This post follows a computed binder design campaign against a bacterial thioesterase; the target sequence may be one domain of the full protein.

Target sequence: MTANDLRAVERYLHEHIPLTAHMQVGVDRVDDDGVRLLAPLSPNINHRQTAFGGSAASLATLACWTLIHFRLQRLSFASGIVVRRSTMEYDTPIDSDFAAFCPSPDTDTWSRFTDALTQHDKGRITLTAEVLCHDISTARFQGEFVALRHSG

Starting binder: VKDIDYSKISEKQLKAFQKLGYALDKEPKIKSADEALAKLREKFKDDPDAQKAVDYIEKVVKENVPPEKRSLNAVLFILDVIIFSVKNR

Backbone model:
């Protein structure tokens, strides 16, 4: 993606999910390996000068959501994406600007997800993400996402 | 993706790109961009709009992806970028 392409994704997130603007979420990478989002520490700080755990969870959730949303644009119908269940494992404090990286699922996993969505108007997919500070993993995310086809 | 004016892509072209992307989702064993494009040309041999869309994507791949990185995933990624950008221009 070019810098202009990444800013278009960032703008989309800020416009449609206003919290992401308040968190000052940036889009670092959207490619075939996954989605990497950025957040500065300042608007996401807790009282102890580290990142608020809820912001870390939100950024990880958003990285996964963005991956699904971006790829579902291939479909000729609209769908909504919600997280049904998620977990966060916080390993170390986040003391500076941080990132969340959602790796791309394998092709078979993605195909089963889109087949279910196309055939049954509902698909489920489990994705993971890592929260990174100074390129070191500080937390681990797992989420079960559900896509629901909009009645048309 | 360089040198694309998304404002000039029609709704008809957008639907053709979506058709290509969905078809490739069903081909997880394809490794290369050339194989992917060849499969699309055969699958949609009777669909002139899809054929034009494959020609367009081939040009974009050649302009944006080094030969050694021309994989199935590169083709899918370019499709995703175009579709997203047109829908949200």
């Amino acid at each position: 993606m070019t810098a202009n392409d990444l800013r278009a994704v960032e703008r989309y997130l800020h416009e449609h999910i206003p919290l992401t603007a308040h968190m000052q979420v940036g889009v670092d990478r959207v490619d075939d390996d996954g989605v990497r989002l950025l957040a500065p520490l300042s608007p996401n700080i807790n009282h102890r000068q580290t990142a608020f755990g809820g912001s870390a969870a939100s950024l990880a959730t958003l990285a996964c959501w963005t991956l699904i949303h971006f790829r579902l644009q291939r479909l000729s119908f609209a769908s909504g994406i919600v997280v049904r269940r998620s977990t966060m494992e916080y390993d170390t404090p986040i003391d500076s600007d941080f990132a969340a990286f959602c790796p791309s699922p394998d092709t078979d996993t993605w195909s089963r997800f889109t087949d279910a969505l196309t055939q049954h108007d509902k698909g489920r997919i489990t994705l993971t993400a890592e929260v990174l500070c100074h390129d070191i993993s500080t937390a681990r995310f797992q989420g079960e996402f559900v896509a629901l086809r909009h009645s048309g | 993706v360089k040198d694309i004016d998304y404002s000039k892509i029609s709704e008809k072209q957008l639907k053709a790109f979506q058709k290509l992307g969905y078809a490739l989702d069903k081909e997880p064993k394809i490794k290369s961009a050339d194989e992917a494009l060849a499969k699309l040309r055969e699958k949609f041999k009777d669909d002139p709009d899809a054929q034009k869309a494959v020609d367009y994507i081939e040009k974009v791949v050649k302009e944006n992806v080094p030969p050694e990185k021309r994989s199935l995933n590169a083709v899918l990624f370019i499709l995703d970028v175009i579709i997203f950008s047109v829908k949200n221009r």

Structures and binding effects here are all computed inferences; none of them is a laboratory observation.

## Round 1: D80H + I83Y

Problem: On the binder's helix 4, Asp80 forms a salt bridge with the target's Arg74 and packs against Phe70 and Arg74. Ile83, nearby on the same helix, lies against the target's Gln73 and Arg74. What happens if histidine and tyrosine take these two places?

Solution: The pair comes out behind in the prediction, and the incumbent stays. Neither new side chain settles into a reliable modelled position. Histidine is a poor substitute for a full negative charge facing an arginine, which may contribute, but the two replacements are not separated here.

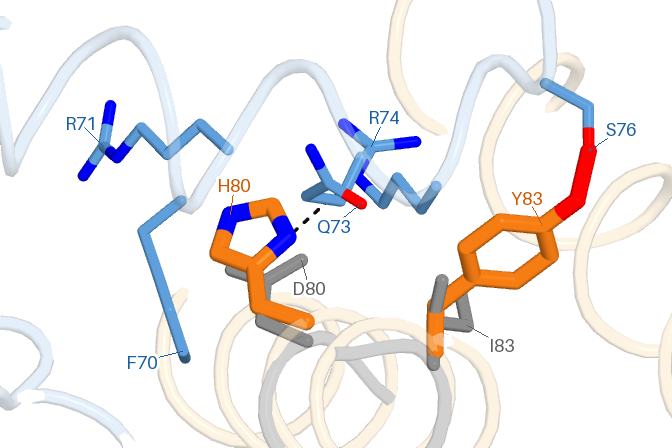
Close-up of D80H + I83Y, with the old side chains in gray, the new ones in orange, and the target's Phe70, Arg71, Gln73, Arg74 and Ser76 in blue. The close-ups each come from a single predicted structure, whose polar contacts are dashed; only those that persist from model to model count as bonds in the text.

## Round 2: V1T + K87Q

Problem: Val1, in the loop that opens the binder, uses its backbone to hydrogen-bond the target's Asp5. Lys87, near the end of helix 4, hydrogen-bonds and packs against the target's Gln73. Can threonine and glutamine serve at these sites?

Solution: Predicted binding is reduced, so the incumbent is kept. The model places neither new residue with confidence, and the contacts do not show which replacement matters more, or why.

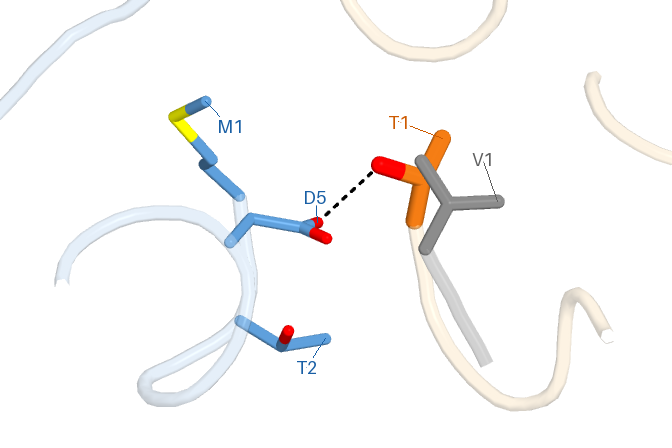
Close-up of the V1T replacement beside the target's Met1, Thr2 and Asp5.

## Round 3: D80Q

Problem: Asp80 is back, with its salt bridge to the target's Arg74 and its packing on Phe70 and Arg74. Does glutamine, polar but uncharged and one carbon longer, do the same job?

Solution: The replacement is predicted to impair binding, and the incumbent holds. Gln80 has no dependable modelled contacts. A likely reason is that a neutral side chain cannot form the salt bridge with Arg74.

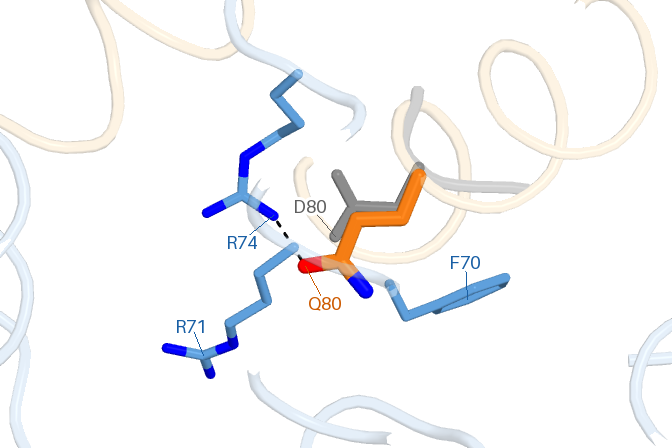
Close-up of D80Q near the target's Phe70, Arg71 and Arg74.

## Round 4: D25W

Problem: Asp25 sits on the binder's helix 1, where its side chain forms a salt bridge with the target's Arg74 and its backbone hydrogen-bonds Ser111. What does a large aromatic tryptophan do there?

Solution: Computed binding goes down, and Asp25 remains in the incumbent. Trp25 finds no trustworthy position in the model. Bulky and mostly nonpolar, it is probably ill-suited to replace the polar link to Arg74.

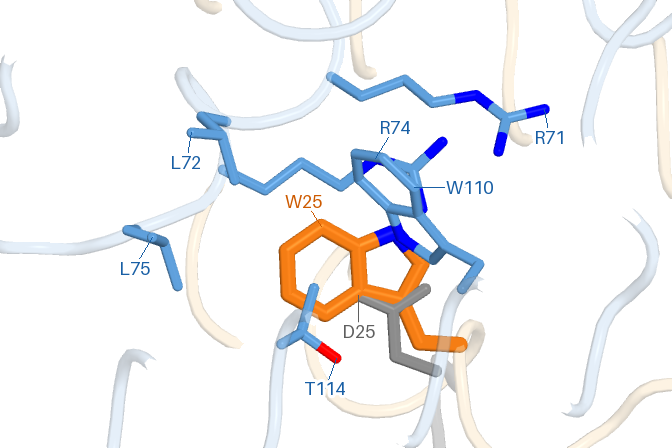
Close-up of D25W with the target's Arg71, Leu72, Arg74, Leu75, Trp110 and Thr114.

## Round 5: D80E

Problem: Glutamate keeps the negative charge of Asp80 but carries it on a side chain one carbon longer. Is charge enough to preserve the salt bridge with the target's Arg74 and the packing on Phe70 and Arg74?

Solution: D80E is predicted to be damaging, and the incumbent is unchanged. The model gives no reliable placement for Glu80. Since the charge is retained, the added length is the likelier difficulty.

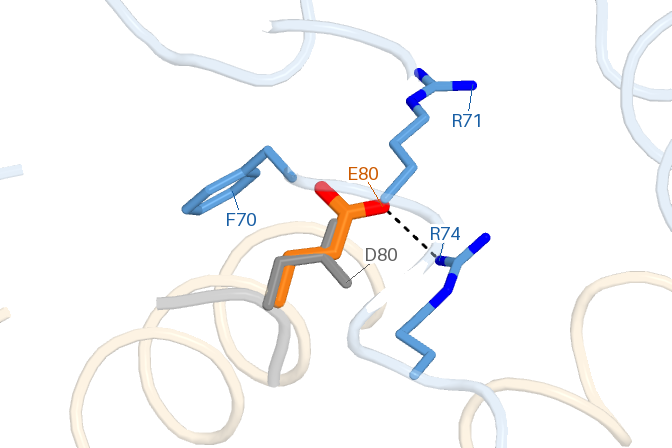
Close-up of D80E, with the target's Phe70, Arg71 and Arg74 drawn.

## Round 6: N73Q

Problem: Asn73, on helix 4, packs against the target's Asp32, a loop residue. Glutamine has the same amide group on a longer stem. Does the extra reach change anything?

Solution: The replacement is predicted to be tolerated, with no meaningful difference, and the incumbent keeps Asn73. Gln73 of the binder still packs on the target's Asp32. Similar chemistry and an unchanged contact fit the flat result.

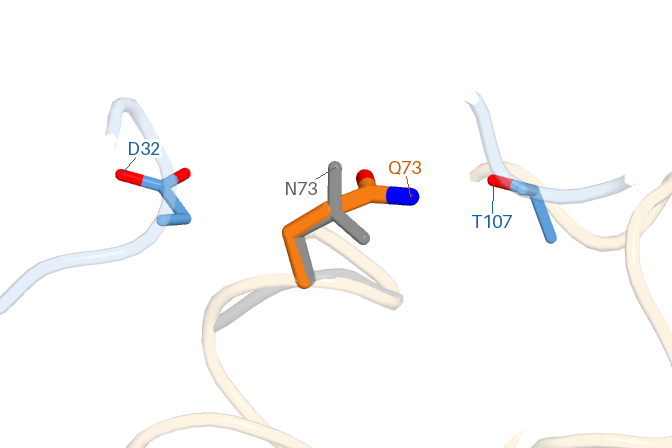
Close-up of N73Q near the target's Asp32 and Thr107.

## Round 7: I83E

Problem: Ile83 offers a nonpolar surface to the target's Gln73 and Arg74. Glutamate would bring a negative charge close to that arginine. Is that a good trade?

Solution: The variant comes out behind in the prediction, so isoleucine stays. Glu83 shows no dependable contact, not even with Arg74. Perhaps a charged side chain gives up nonpolar packing here without securing a new partner.

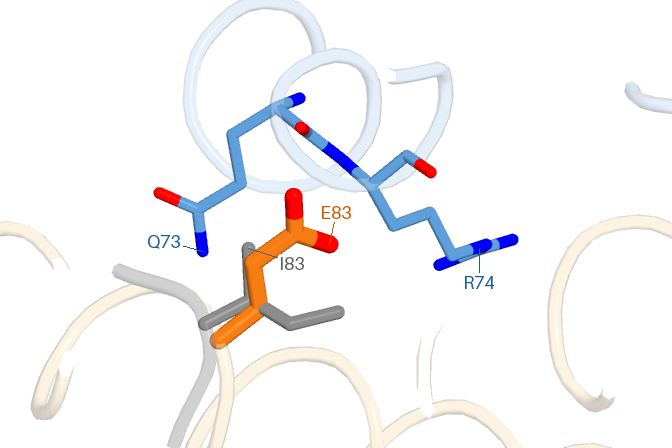
Close-up of I83E beside the target's Gln73 and Arg74.

## Round 8: D25Q

Problem: Position 25 on helix 1 returns. Asp25 pairs with the target's Arg74 through a salt bridge and reaches Ser111 through its backbone. What if the residue is glutamine, longer and uncharged but still polar?

Solution: Computed binding goes up, and D25Q joins the incumbent. Gln25 hydrogen-bonds the target's Arg74 and Thr114, while its backbone keeps the bond to Ser111. Elsewhere, Ile83 no longer packs on Arg74. Two polar partners for one side chain may outweigh the lost charge pairing.

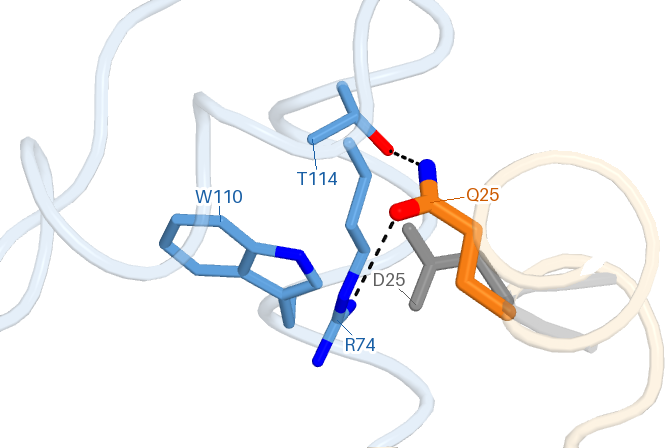
Close-up of D25Q with the target's Arg74, Trp110 and Thr114.

## Round 9: I4F

Problem: Ile4 lies in the binder's opening loop and has no steady contact with the target. Does a larger, aromatic phenylalanine find one?

Solution: Predicted binding is essentially unchanged, and the incumbent keeps Ile4. Phe4 makes no steady target contact either, which fits the neutral outcome.

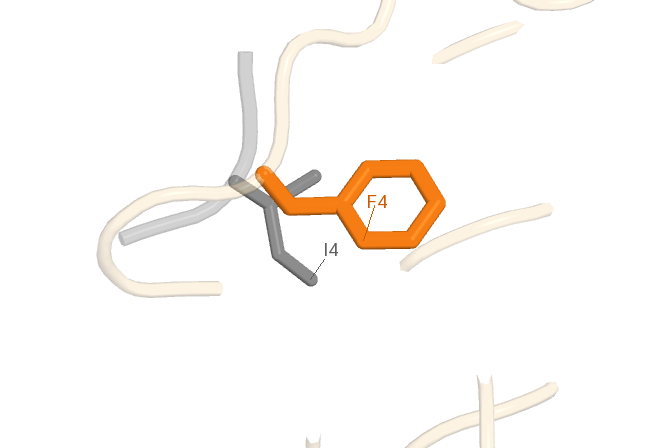
Close-up of I4F, where no target residue is close enough to be drawn.

## Round 10: D80E

Problem: The incumbent now carries Gln25, which shares the target's Arg74 with Asp80. Asp80 still makes its salt bridge there and packs on Phe70. How does glutamate at position 80 fare in this new setting?

Solution: It is predicted to be strongly damaging, and Asp80 stays. Once more, Glu80 lacks a reliable modelled position. Charge alone again appears insufficient; the shorter aspartate probably fits better.

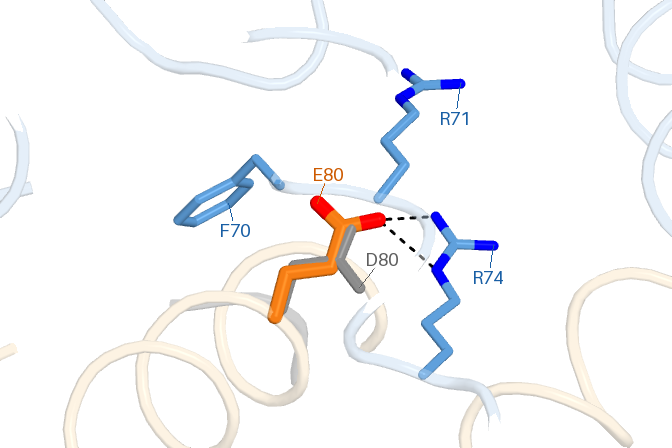
Close-up of D80E in the Gln25 background, with the target's Phe70, Arg71 and Arg74.

## Round 11: Q25K

Problem: Gln25 hydrogen-bonds the target's Arg74 and Thr114, and its backbone bonds Ser111. Lysine is also long and polar, but positively charged. Can it take over?

Solution: Computed binding goes down by a large margin, and the incumbent retains Gln25. Lys25 has no confident placement. Its positive charge would probably be repelled by Arg74.

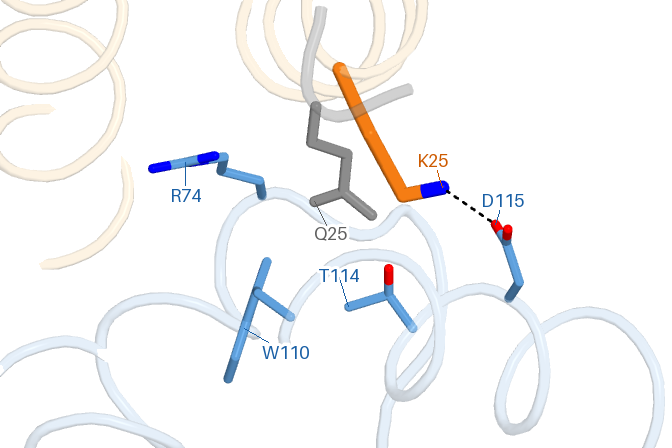
Close-up of Q25K among the target's Arg74, Trp110, Thr114 and Asp115.

## Round 12: Q18N

Problem: On helix 1, the side chain of Gln18 hydrogen-bonds the target's backbone at Gln73 and Leu75, and also packs on Arg74. Asparagine has the same amide on a shorter stem. Is it long enough?

Solution: The replacement is predicted to impair binding, leaving the incumbent in place. Asn18 packs on the target's Ser76 instead. Gln25 loses its bond to Arg74, Lys26 its salt bridge with Asp115, and Lys87 its bond to Gln73; Phe77 and Phe84 gain some packing. The shorter side chain probably cannot hold the original backbone bonds.

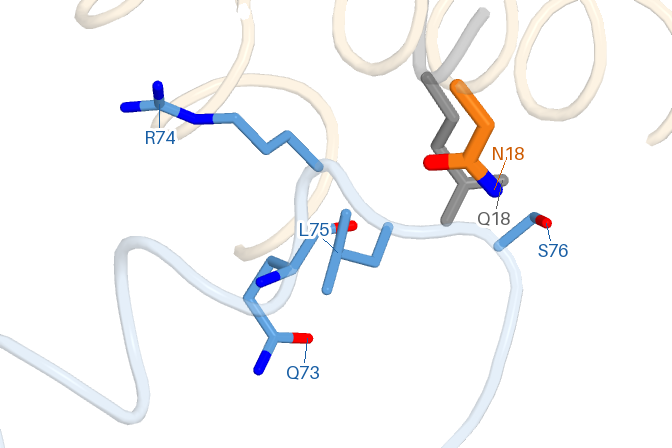
Close-up of Q18N with the target's Gln73, Arg74, Leu75 and Ser76.

## Round 13: S85R

Problem: Ser85, on helix 4, only grazes the target's Asp5. What does a long, positively charged arginine do beside that acidic residue?

Solution: It is predicted to improve binding by a wide margin, and S85R enters the incumbent. Arg85 forms a salt bridge with the target's Asp5 and packs on Ala8, where the binder's Phe84 now also makes contact. Opposite charges offer a simple likely explanation.

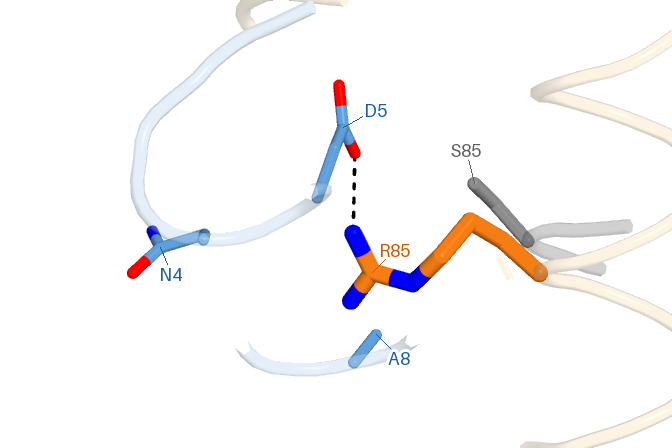
Close-up of S85R near the target's Asn4, Asp5 and Ala8.

## Round 14: G21R

Problem: Gly21 sits on helix 1 with only slight contact to the target's Arg74. Can an arginine make more of this spot?

Solution: The variant comes out far behind in the prediction, and glycine remains. Arg21 has no trustworthy pose. Placing a bulky positive side chain close to the target's own arginine probably invites repulsion.

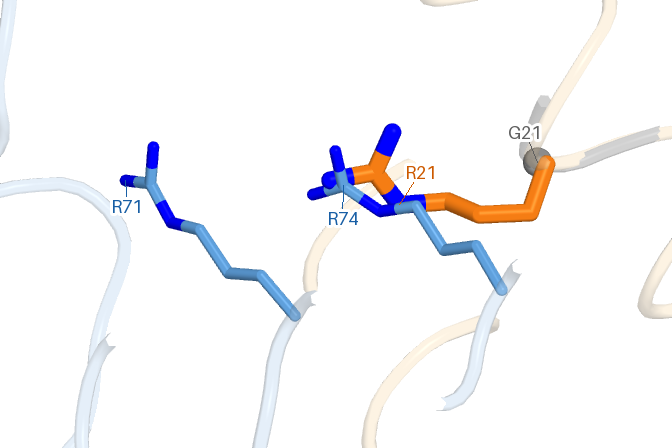
Close-up of G21R, laid onto the earlier design's pose, with the target's Arg71 and Arg74.

## Round 15: L76F

Problem: Leu76, on helix 4, makes little contact with the target's Arg74 in the incumbent. Would the broader face of phenylalanine help?

Solution: Predicted binding is reduced, so Leu76 stays. Phe76 does pack on Arg74, and the binder's Asn73 gains a hydrogen bond to Asp32, while Pro28 loses its packing on Thr107. These contacts do not clearly explain the drop.

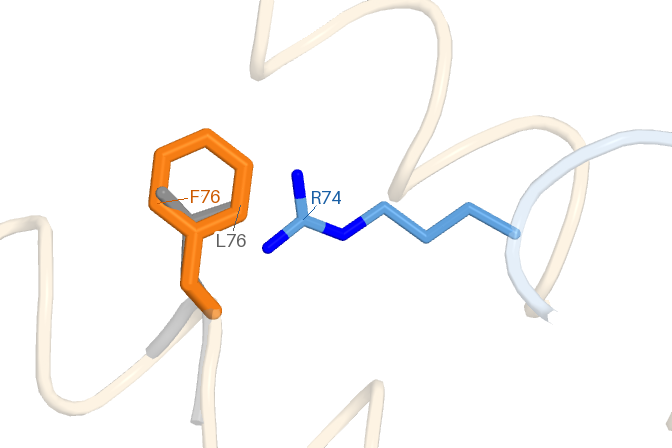
Close-up of L76F beside the target's Arg74.

## Round 16: I83V + N88Y

Problem: In the incumbent, Ile83 packs on the target's Gln73, and Asn88, near the end of helix 4, packs on Tyr12. What follows from a slightly smaller valine and a much larger tyrosine?

Solution: The pair is predicted to be damaging, and the incumbent stands. Val83 still packs on Gln73, and Tyr88 touches Tyr12 and both packs on and hydrogen-bonds Gln73. However, Val81 loses contact with Asp5, and Phe84 with Ala8. Those losses may count, but the replacements cannot be judged separately.

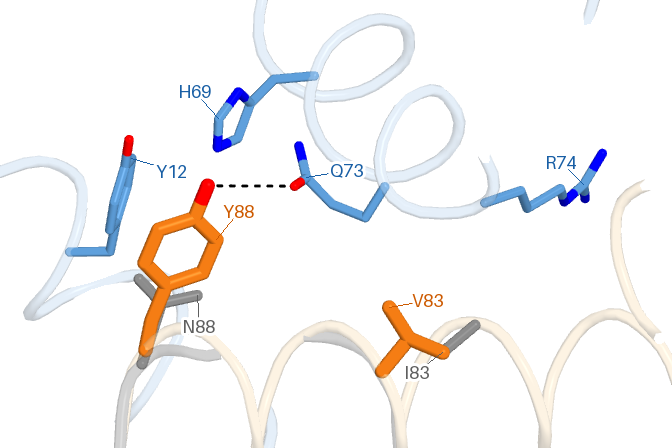
Close-up of I83V + N88Y with the target's Tyr12, His69, Gln73 and Arg74.

## Round 17: Q13E

Problem: Gln13, on helix 1, has no steady contact with the target. Does adding a negative charge there matter?

Solution: Predicted binding holds level, and the incumbent keeps Gln13. Glu13 does not reach the target either, so a neutral result is unsurprising.

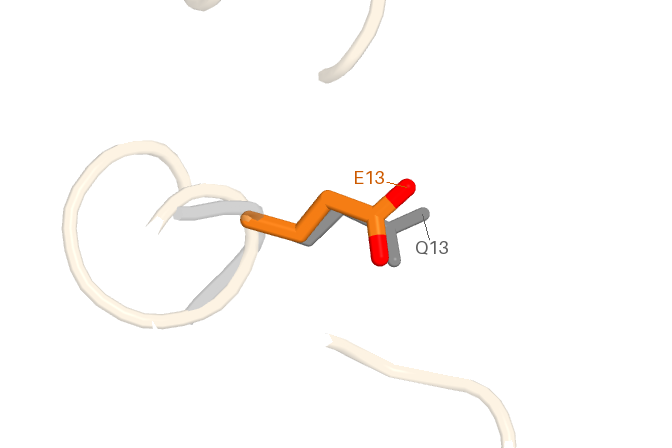
Close-up of Q13E, with no target residue near enough to be drawn.

## Round 18: F77L + K87L

Problem: On helix 4, Phe77 packs on the target's Met1, Val30 and Asp31, while Lys87 hydrogen-bonds and packs on Gln73. What if both become leucine?

Solution: The pair is predicted to be advantageous and becomes part of the incumbent. Leu77 keeps Met1 and Asp31 but not Val30; Leu87 keeps its packing on Gln73 without the hydrogen bond. Gln25 now packs on Arg74, Asn73 hydrogen-bonds Asp32, and Phe84 packs on Gln73, though Asp80 loses its packing on Arg74. The gains nearby may help, but credit cannot be divided between the leucines.

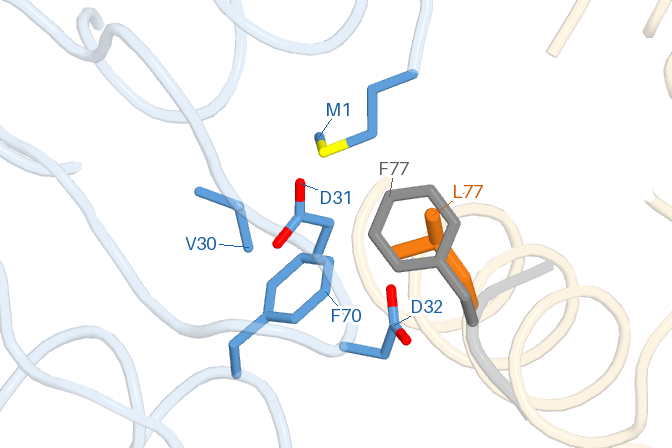
Close-up of the F77L replacement with the target's Met1, Val30, Asp31, Asp32 and Phe70.

## The final design

The best design overall carries D25Q + S85R + F77L + K87L, and its computed binding is far above that of the starting binder.

Final binder: VKDIDYSKISEKQLKAFQKLGYALQKEPKIKSADEALAKLREKFKDDPDAQKAVDYIEKVVKENVPPEKRSLNAVLLILDVIIFRVLNR

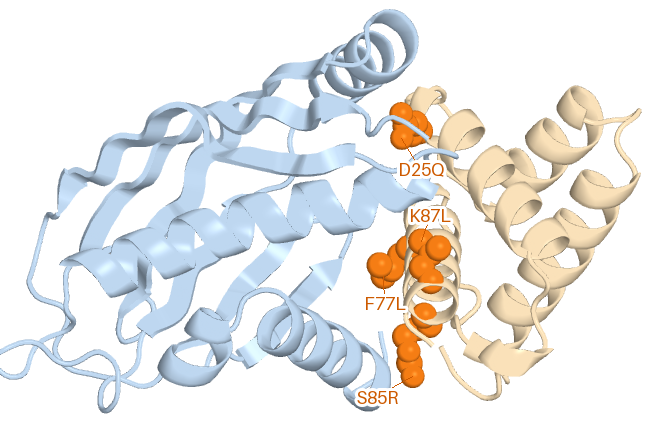
The whole final complex, with the target in pale blue, the binder in pale orange, and the side chains that differ from the start as orange spheres.

## What this target wants from a binder

The predictions favor a binder that treats the target's Arg74 with care. Position 80 calls for aspartate: glutamine and glutamate both fall behind, as does histidine when paired with I83Y. Position 25 favors glutamine, which is neutral and polar; aspartate is workable, tryptophan is worse, and lysine is much worse. Arginine at position 21 is also best avoided.

At position 18, glutamine is favored over the shorter asparagine for its bonds to the target's backbone. At position 85, arginine suits the acidic Asp5 and brings the largest single predicted gain.

Along helix 4, nonpolar contacts matter too. Phe84 packs on several target residues in the final model, though it is never varied. Ile83 is preferred to glutamate, while tyrosine and valine there are tried only alongside other replacements. Leucines at 77 and 87 are favored as a pair, with their separate effects unknown. Leucine at 76 is preferred to phenylalanine, even though the latter gains a contact: more touching does not guarantee a better prediction.

Position 73 accepts either amide side chain, and the replacements tried at positions 4 and 13, away from the target, change little. Effort is better spent where a side chain can meet the target with fitting charge, length and polarity.